# Binder variants against an Hpt domain-containing protein from *Pseudarthrobacter*

## Starting design

The target was an Hpt domain-containing protein from *Pseudarthrobacter*; Hpt domains relay phosphoryl groups in bacterial signalling.

Target sequence: MKEHMAIHAGGQVFDTAALTNLAEQLQSVTAARNYAEAFVDLLPERYEHILDALGNDDIPASLNAVLSLKANAHMVGSLAMEQTCQTLYRYVRAGDTSAAAQYAPLLSADIHAATEAIAEFLNAVPRWHDK

The binder was a minibinder of 79 residues.

Starting design: MSSSIKKLIKIILIIIKRFIQDVVKEYTDEEGVKDVVEWFKELLKAMLKKYIGDEDEDEYKIIKEIIDKLADRVVELQQ

Co-folded model of the target and the binder:
Amino acid sequence: MKEHMAIHAGGQVFDTAALTNLAEQLQSVTAARNYAEAFVDLLPERYEHILDALGNDDIPASLNAVLSLKANAHMVGSLAMEQTCQTLYRYVRAGDTSAAAQYAPLLSADIHAATEAIAEFLNAVPRWHDK
Amino acid sequence: MSSSIKKLIKIILIIIKRFIQDVVKEYTDEEGVKDVVEWFKELLKAMLKKYIGDEDEDEYKIIKEIIDKLADRVVELQQ
Repeated sequence: MKEHMAIHAGGQVFDTAALTNLAEQLQSVTAARNYAEAFVDLLPERYEHILDALGNDDIPASLNAVLSLKANAHMVGSLAMEQTCQTLYRYVRAGDTSAAAQYAPLLSADIHAATEAIAEFLNAVPRWHDK
Repeated sequence: MSSSIKKLIKIILIIIKRFIQDVVKEYTDEEGVKDVVEWFKELLKAMLKKYIGDEDEDEYKIIKEIIDKLADRVVELQQ
């Protein structure tokens, strides 16, 4: 079986160990679940903000928005999204806004895949249902 | 200060610490840190709103204030 990280650019997406580790550190499965749910709820707004910054050729705003999403994706375990953000960050930092704009639509697929994977995990694994 | 607030503060500190560790490697200036911290505050507040629930509005107001103060501290420490 393929590793979680390597399954799909947009489909594999999600390392359940990240949320399990967060739940252990917080001593609360509920808190970790609510973090993942909040992350998913904000994804459309985060995506539109990144597209707006890139569309305005606003390099500082683009770097900050992409890095912000990358950090949040890392914490929740959205590995494919984190990788896409890292690549976008490198293009924008190098001043290659054309490459960044061509690459950015991949983030939409990452968002869709992360939303589905997280929802599936939170709903299918009994300890992640509200007890 | 209630024990429920103490638990919430512990949750906030753990999450902020992990955020700082992940973000600091990528930042070189204060203005970038402010923007990233603002985005993170929004996520953290949304998460805690779900965790606390609507019934505890006073608790949420206290926690929002604490988050804002801690976020300001994070920005200050990145100078």

The complexes and binding effects reported here are plausible, but all are computed predictions and none was measured.

The binder's first two helices, with the loop between them, lay against a mostly helical face of the target. From helix 1, Ile11, Ile14 and Ile15 packed against the target's Leu26, while Arg18 packed on the target's Leu22 and Met75 and hydrogen-bonded to its Gln25. In the loop, Tyr27 met the target's Leu67. From helix 2, Asp35 hydrogen-bonded to the target's Asn64, Val36 lay on its Ser68, Trp39 covered its Arg46, His49, Ala65 and Ser68, and Glu42 formed a salt bridge with its Arg46. Leu43 filled a largely apolar pocket formed by the target's Tyr35, Ala38, Phe39, Leu42 and Asn72. Further along, Met47, Lys50 and Tyr51 reached the target's 30–41 stretch, where Lys50 paired with Asp41.

Each variant below was built on the template, meaning the best design up to that point.

## 1. p.Leu43Ala/Tyr51Lys

With these two replacements on helix 2, computed binding went down sharply, and the template was kept. Leu43 had packed into the target's pocket around Tyr35, Phe39 and Leu42, and Tyr51 had lain on the target's Thr30 and Ala31. The model reached no reliable placement for the variant, so its new contacts cannot be described. Alanine is much smaller than leucine and may have left the pocket underfilled, but the lysine could have contributed as well.

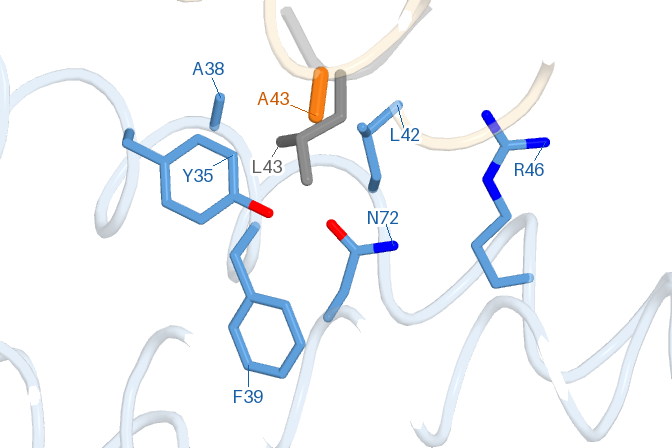
Close-up of p.Leu43Ala, with the old side chain in gray, the new one in orange and the target's Tyr35, Ala38, Phe39, Leu42, Arg46 and Asn72 in blue. Here and below, any dashes link polar atoms that lie close in one sampled model; the discussion ignores those that don't recur across predictions.

## 2. p.Glu26Asp/Phe40Leu/Glu42Asp/Leu43Lys

This four-part variant was a far poorer predicted binder than the template, which stayed in place. The whole pose shifted. Lys43 left the apolar contacts of Leu43 and hydrogen-bonded to the target's Asn64 and Ser68 instead. Asp42 lost the salt bridge to the target's Arg46, and Leu40 lost the light contacts Phe40 had made. Asp26 gained a salt bridge with the target's Lys70, though close to the like-charged Glu82. Elsewhere, Asp35 let go of the target's Asn64. A charged lysine probably suits the pocket at position 43 poorly, but the four effects cannot be separated.

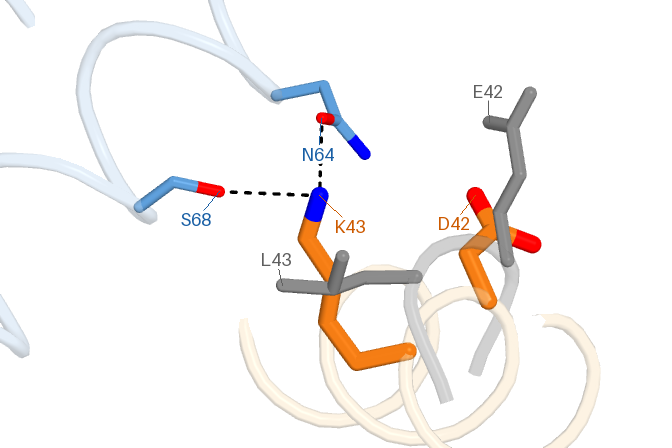
Close-up of p.Leu43Lys and p.Glu42Asp, with the old binder laid onto the new pose and the target's Asn64 and Ser68 drawn.

## 3. p.Ile15Ala/Arg18Lys

Both replacements sat on helix 1, and together they were predicted to diminish binding greatly; the template did not change. Ile15 had packed on the target's Leu26 and Tyr35, whereas Ala15 only grazed Leu26. Lys18 did better: it kept the hydrogen bond to the target's Gln25 and the packing on Leu22 and Met75. The binder's Met47 also lost its contact with the target's Ala31. Since Lys18 preserved so much, the lost bulk at position 15 is the likelier cause, although neither replacement was tested alone.

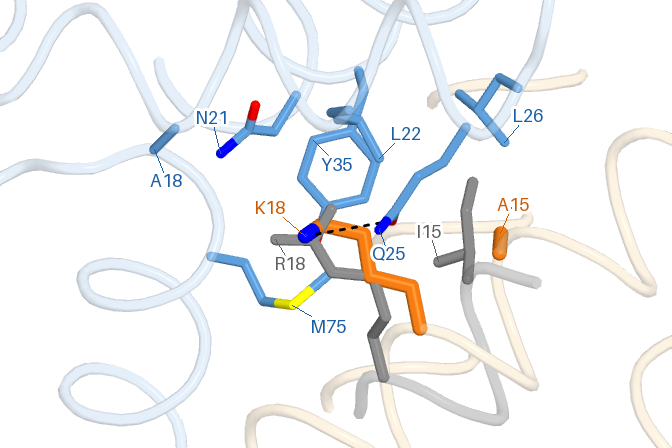
Close-up of p.Arg18Lys and p.Ile15Ala, with the target's Ala18, Asn21, Leu22, Gln25, Leu26, Tyr35 and Met75 drawn.

## 4. p.Val36Ile

This single replacement on helix 2 scored above the template in the predictions and became the new template. Val36 had packed on the target's Ser68; Ile36 packed on the target's Leu67 instead. The slightly larger apolar side chain probably gains from meeting a leucine rather than a polar serine. Because nothing else was altered, the predicted improvement belongs to this position.

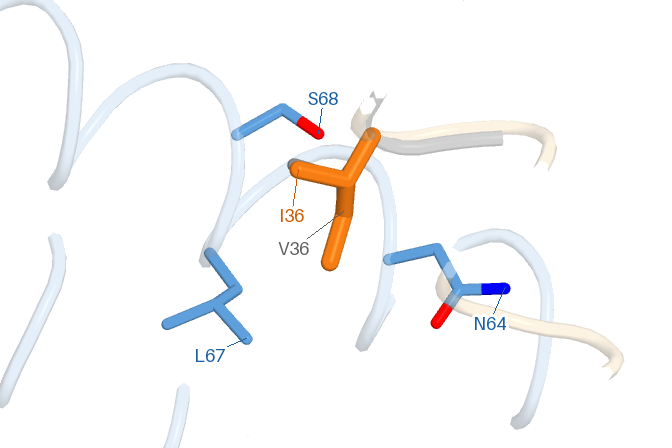
Close-up of p.Val36Ile, with the target's Asn64, Leu67 and Ser68 drawn.

## 5. p.Gly32Asp/Phe40Trp/Leu43Met/Tyr51Lys

Carrying four replacements along helix 2, this variant was expected to be a weaker binder than the template, which was retained. Several new contacts appeared: Asp32 packed on the target's Leu67 and formed a salt bridge with its Arg93, and Trp40 hydrogen-bonded to its Tyr35. Met43 kept most of the pocket but lost the target's Asn72. Lys51 gave up the packing of Tyr51 on the target's Thr30 and Ala31, along with a backbone hydrogen bond to Asn34. The salt bridge between Glu42 and the target's Arg46 also disappeared. The gains evidently did not cover the losses, and no one replacement can be blamed.

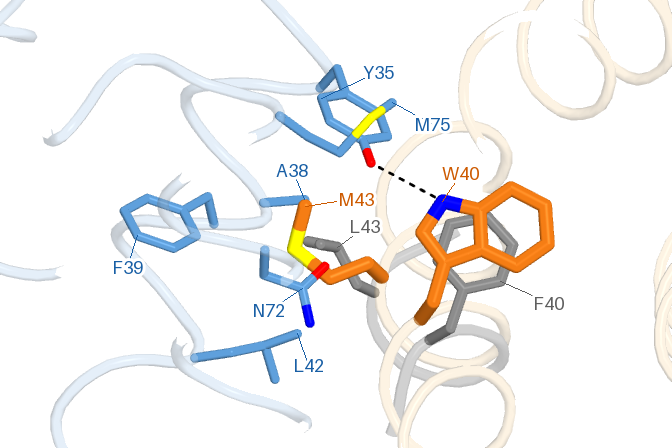
Close-up of p.Leu43Met and p.Phe40Trp, with the target's Tyr35, Ala38, Phe39, Leu42, Asn72 and Met75 drawn.

## 6. p.Trp39Phe

Replacing this helix 2 tryptophan left computed binding about level, so the template stood. Trp39 had packed on the target's Arg46, His49, Ala65, Ser68 and Leu69, with a backbone hydrogen bond to Arg46. The binder's new Phe39 gave up that bond, His49 and Ala65, but reached the target's own Phe39, Leu42 and Asn72. The salt bridge from Glu42 to the target's Arg46 was lost too. A smaller aromatic ring with more apolar neighbours probably offset the missing polar contacts.

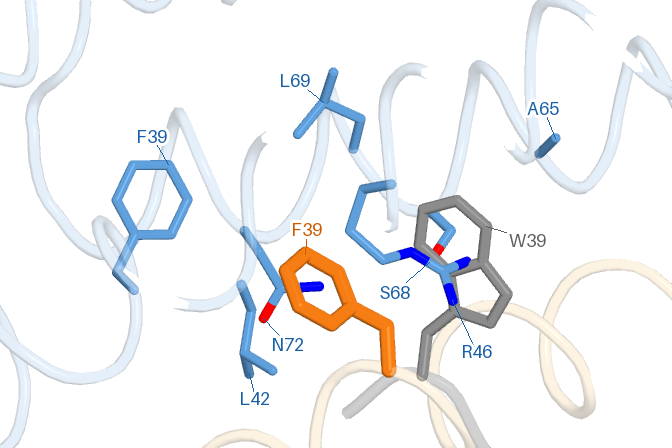
Close-up of p.Trp39Phe, with the target's Phe39, Leu42, Arg46, Ala65, Ser68, Leu69 and Asn72 drawn.

## 7. p.Ile11Gln/Glu42Trp

One replacement fell on each helix, and the pair scored far below the template, which remained unchanged. Gln11 still packed on the target's Leu26, as Ile11 had. Trp42 merely grazed the target's Leu42 and Arg46, ending the salt bridge that Glu42 had made with Arg46, though also removing a like-charge clash with the target's Glu45. Trp39 lost its backbone hydrogen bond to Arg46, and Tyr51 its contact with Ala31. Variant 6 lost the same salt bridge at no predicted cost, so that loss alone is an unlikely explanation. Polar glutamine against a leucine may have contributed.

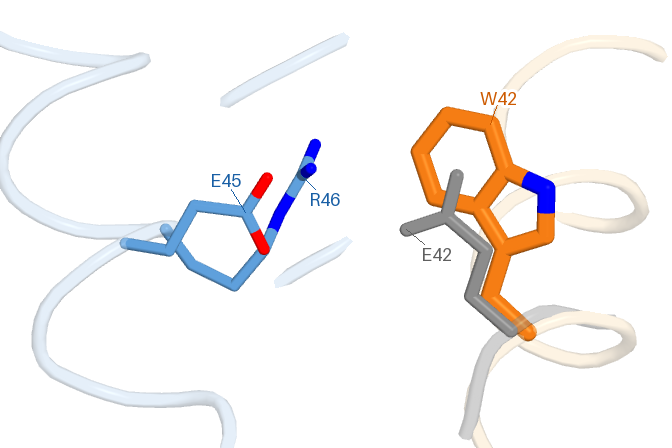
Close-up of p.Glu42Trp, with the target's Glu45 and Arg46 drawn.

## 8. p.Lys10Gln/Ile15Tyr/Phe19Met/Gly32His

Three replacements on helix 1 and one on helix 2 sent computed binding far down, and the template was not replaced. Tyr15 abandoned the target's Leu26 and Tyr35 for its Leu22 and Met75. Gln10 lost the hydrogen bond that Lys10 had made to the target's Gln27, while Met19 stayed on Met75. His32 gained packing on the target's Leu63 and Leu67 and a hydrogen bond to Asn64. Tyrosine is probably too large for the place isoleucine held at position 15, but the changes came together and the cause stays open.

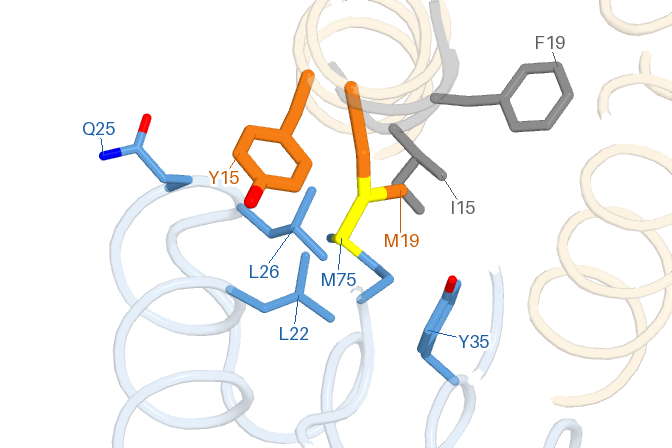
Close-up of p.Ile15Tyr and p.Phe19Met, with the target's Leu22, Gln25, Leu26, Tyr35 and Met75 drawn.

## 9. p.Ile9Val/Val24Leu/Trp39Phe/Leu43Ile

This combination was a better predicted binder than the template and took its place. Positions 9 and 24, on helix 1, had no steady contact with the target before or after. The binder's Phe39 packed on the target's Phe39, Leu42, Arg46, Leu69 and Asn72, and Ile43 kept every pocket contact of Leu43. Elsewhere, Ile11 reached the target's Ala31, Ile36 reached its Ala71, and the backbone of Asp35 hydrogen-bonded to its Ser68; the bond from Lys10 to Gln27 was lost. As p.Trp39Phe alone had been level, the gain probably came from the other replacements or from the combination.

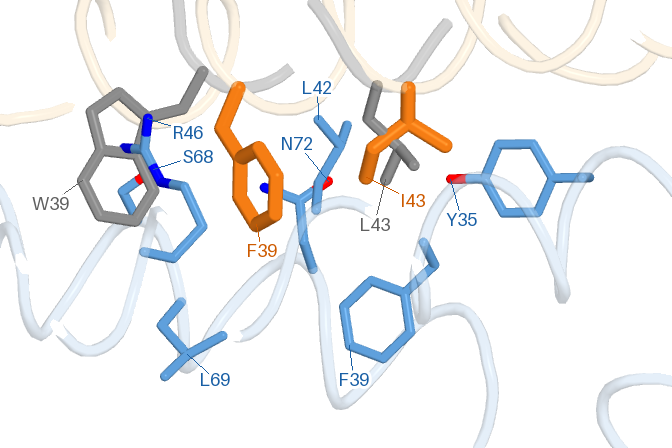
Close-up of p.Trp39Phe and p.Leu43Ile, with the target's Tyr35, Phe39, Leu42, Arg46, Ser68, Leu69 and Asn72 drawn.

## 10. p.Lys10Arg

For this one helix 1 replacement, predicted binding was essentially unchanged, and the template carried on. In the current template Lys10 no longer touched the target steadily, and Arg10 did not either. Exchanging one positive side chain for another, away from the target, would be expected to matter little.

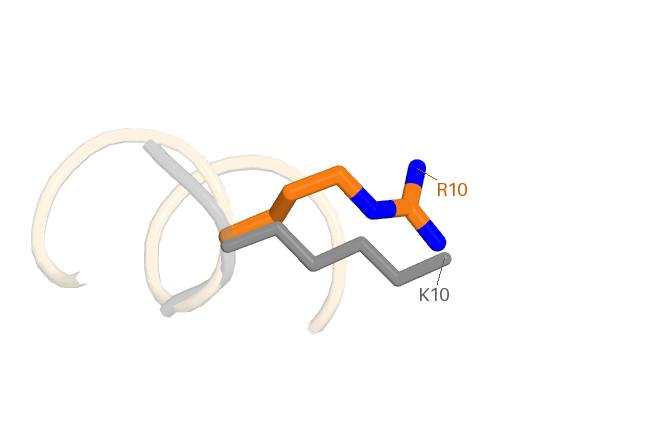
Close-up of p.Lys10Arg, where no target residue is close enough to be drawn.

## 11. p.Gly32Ala/Asp35Glu

Two replacements near the start of helix 2 were predicted to boost binding, and the variant became the template. Ala32 only brushed the target's Asn64 and Leu67. Asp35 had hydrogen-bonded to the target's Asn64; Glu35 hydrogen-bonded to its His49 instead, while packing on both Asn64 and Ser68. The backbone hydrogen bond from position 35 to Ser68 was kept. Glutamate's longer side chain probably helps it reach His49, but the share owed to Ala32 is unknown.

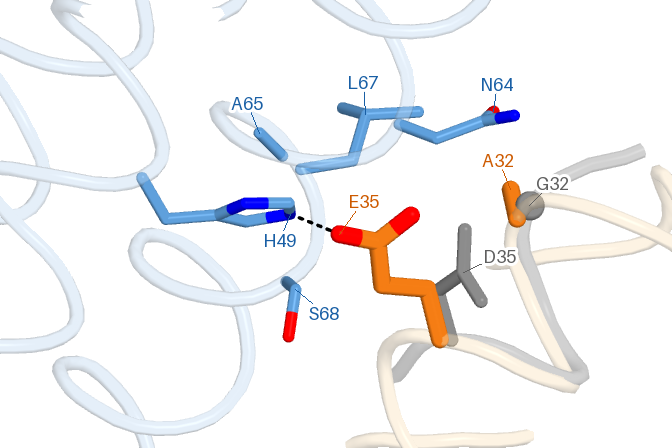
Close-up of p.Asp35Glu and p.Gly32Ala, with the target's His49, Asn64, Ala65, Leu67 and Ser68 drawn.

## 12. p.Glu35Asp/Leu44Asn

This helix 2 pair was expected to bind less strongly than the template, which was kept. Asp35 returned to the target's Asn64, giving up the hydrogen bond to His49 and the packing on Ser68, though not the backbone bond to Ser68. Leu44 had packed on the target's Tyr35, which Asn44 barely met. Small gains by Ile43 and Tyr51 did not compensate. The shorter acid and the more polar side chain at position 44 are both plausible causes.

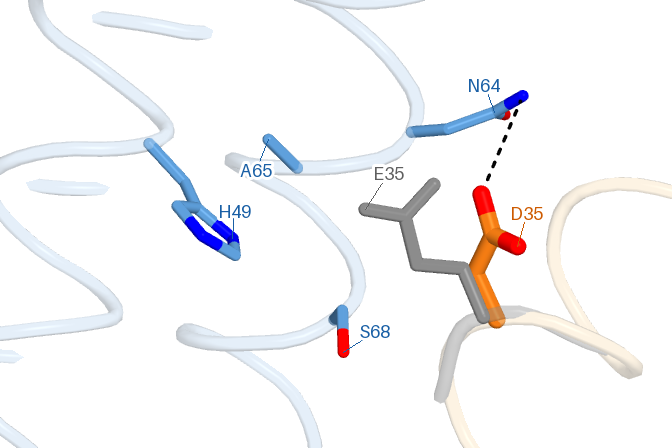
Close-up of p.Glu35Asp, with the target's His49, Asn64, Ala65 and Ser68 drawn.

## 13. p.Asp22Glu/Asp29Tyr

With one replacement on helix 1 and one in the loop, the variant was a much poorer predicted binder, and the template held. Glu22 actually gained contacts, packing on the target's Ala71 and His74 and hydrogen-bonding to His74, which Asp22 had only grazed. Tyr29 lost a faint contact with the target's Asn64. Arg18 lost its hydrogen bond to the backbone of the target's Ala18 and its packing on Leu22. These modest losses do not readily account for so large a drop.

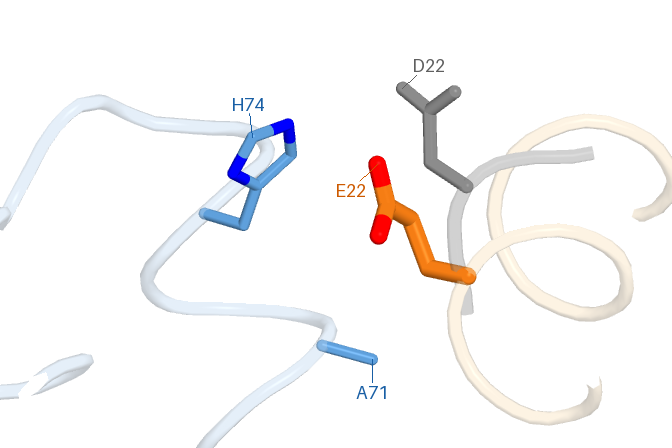
Close-up of p.Asp22Glu, with the old binder laid onto the new pose and the target's Ala71 and His74 drawn.

## 14. p.Arg18Leu/Tyr27Asn/Ala32Phe/Tyr51Phe

These four replacements, spread over both helices and the loop, brought computed binding down, and the template was unchanged. Arg18 had hydrogen-bonded to the target's Gln25 and to the backbone of its Ala18, while packing on Asn21, Leu22 and Met75; Leu18 kept only packing on Gln25. Asn27 lost everything Tyr27 had made with the target's Leu67, Lys70 and Ala71. Phe32 and Phe51 packed well, but Glu35 lost its bond to the target's His49. Leucine's side chain cannot hydrogen-bond, which may explain part of the fall.

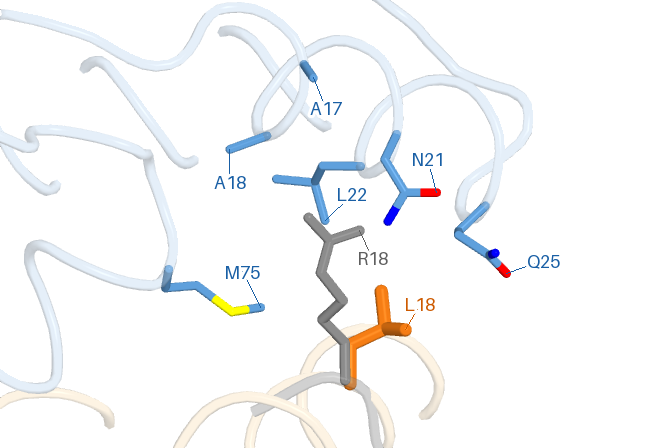
Close-up of p.Arg18Leu, with the target's Ala17, Ala18, Asn21, Leu22, Gln25 and Met75 drawn.

## 15. p.Ala46Lys/Glu55Gly

One replacement on helix 2 and one in a later loop gave a variant predicted to bind about as well as the template, which was retained. Ala46 had only brushed the target's Ala38 and Leu42; Lys46 packed on both and on Asp41. Position 55 made no steady contact either way. The added contacts brought no predicted gain, and they do not show why.

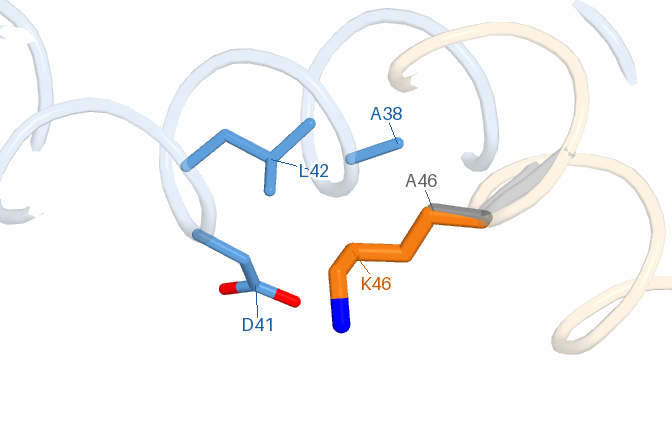
Close-up of p.Ala46Lys, with the target's Ala38, Asp41 and Leu42 drawn.

## 16. p.Ile43Tyr

This lone replacement in the central pocket scored far below the template, which stayed. Ile43 had packed on the target's Tyr35, Phe39 and Asn72. Tyr43 touched those and also Ala38 and Leu42, yet its neighbours suffered: Tyr27 and Ile36 lost the target's Ala71, and Glu35 lost its Ser68. The bulkier tyrosine probably disturbs the fit around it, so more contact at one position did not mean stronger predicted binding.

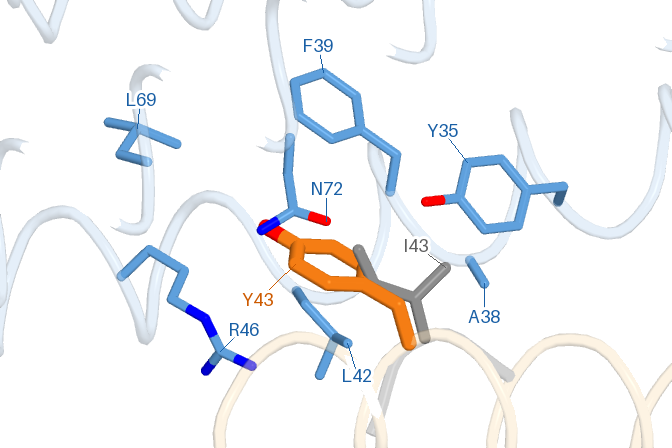
Close-up of p.Ile43Tyr, with the target's Tyr35, Ala38, Phe39, Leu42, Arg46, Leu69 and Asn72 drawn.

## 17. p.Tyr51Ala

Trimming this side chain near the end of helix 2 made almost no difference to predicted binding, and the template was left as it was. Tyr51 had packed on the target's Thr30 and Ala31, while Ala51 only skimmed its Asn34. Ile43 gained the target's Leu42. The contacts of the tyrosine ring therefore seem to add little in this template.

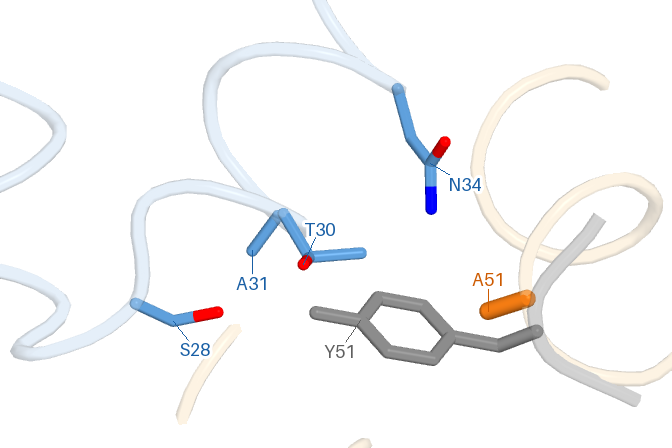
Close-up of p.Tyr51Ala, with the target's Ser28, Thr30, Ala31 and Asn34 drawn.

## 18. p.Ile14Leu/Arg18Tyr/Phe19Leu/Tyr27Leu

Three helix 1 replacements and one in the loop made for a weaker predicted binder, so the template remained. Tyr18 still packed on the target's Leu22, Gln25 and Met75 but lost both of Arg18's hydrogen bonds. Leu27 made no steady contact, where Tyr27 had met the target's Leu67, Lys70 and Ala71. Leu14 kept the target's Leu26 but not Gln25, and Leu19 stayed on Met75. The loss of arginine's polar contacts and of the aromatic ring at position 27 may both count, but neither was isolated.

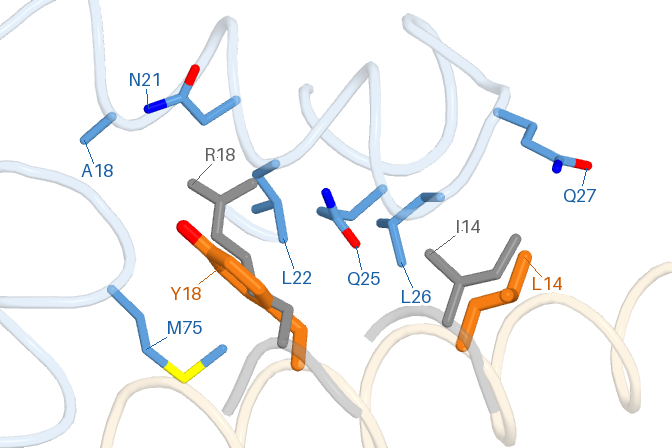
Close-up of p.Arg18Tyr and p.Ile14Leu, with the target's Ala18, Asn21, Leu22, Gln25, Leu26, Gln27 and Met75 drawn.

## 19. p.Val23Ala/Tyr27Phe/Ala32Val/Ile43Thr

This four-part variant came out about equal to the template in predicted binding, and the template was kept. Phe27 still packed on the target's Leu67 and Ala71, losing only the hydrogen bond to Lys70. Thr43 held the target's Tyr35, Ala38 and Phe39 but not Asn72. Ala23 kept Met75 and lost Ala71, while Val32 packed on Leu67. The retained aromatic ring at position 27 may have helped, though offsetting effects among the four cannot be excluded.

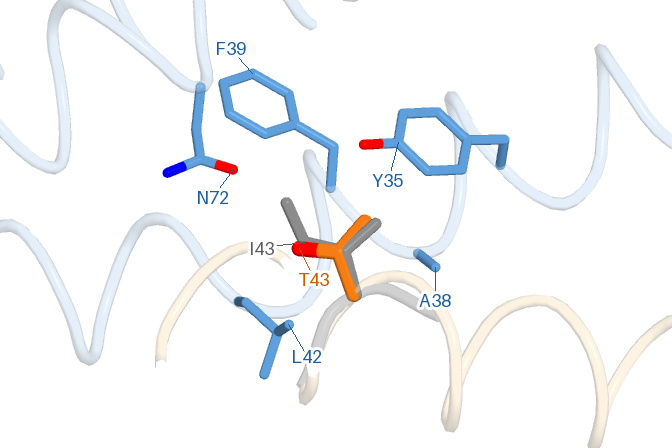
Close-up of p.Ile43Thr, with the target's Tyr35, Ala38, Phe39, Leu42 and Asn72 drawn.

## Overall best design

The best design was variant 11, predicted to bind far better than the starting design. It carried p.Ile9Val/Val24Leu/Gly32Ala/Asp35Glu/Val36Ile/Trp39Phe/Leu43Ile.

Final design: MSSSIKKLVKIILIIIKRFIQDVLKEYTDEEAVKEIVEFFKEILKAMLKKYIGDEDEDEYKIIKEIIDKLADRVVELQQ

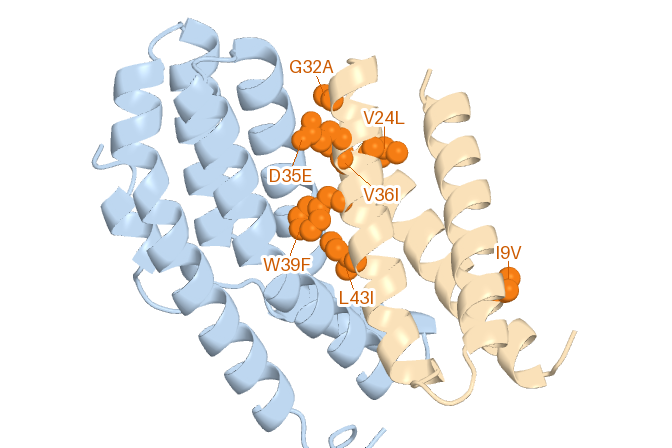
The whole final complex, with the target in pale blue, the binder in pale orange and the side chains that differ from the start as orange spheres.

## What this target favors in a binder

The predictions favor an apolar helix 2 core. Position 43 faces the target's Tyr35, Phe39 and Asn72 and suits a mid-sized, branched side chain such as isoleucine. Tyrosine alone was strongly unfavorable there; alanine and lysine appeared only in mixed variants that fell far, while threonine was tolerated in one that stayed level. At position 36, isoleucine is the best-supported choice, having improved on valine by itself. Phenylalanine serves at position 39, where it matched tryptophan when tested alone.

Glutamate is favored at position 35, where it can reach the target's His49, and aspartate there went with a weaker prediction. Both comparisons included a second replacement, so this lesson is less certain.

On helix 1, isoleucine at position 15 is worth keeping against the target's Leu26 and Tyr35, since variants with alanine or tyrosine there fell far. Arginine at position 18 combines packing with hydrogen bonds to the target's Ala18 backbone and Gln25; every variant that replaced it scored lower, always alongside other changes. In the loop, position 27 seems to want an aromatic ring over the target's Leu67 and Ala71, as phenylalanine was tolerated in a mixed variant, while asparagine and leucine appeared in weaker ones.

Positions 10 and 51 look more forgiving: arginine at 10 and alanine at 51 changed little, though lysine at 51 appeared only in weaker variants. The predictions advise against placing charge or excess bulk in the pocket at position 43, and against judging a replacement by its number of new contacts alone.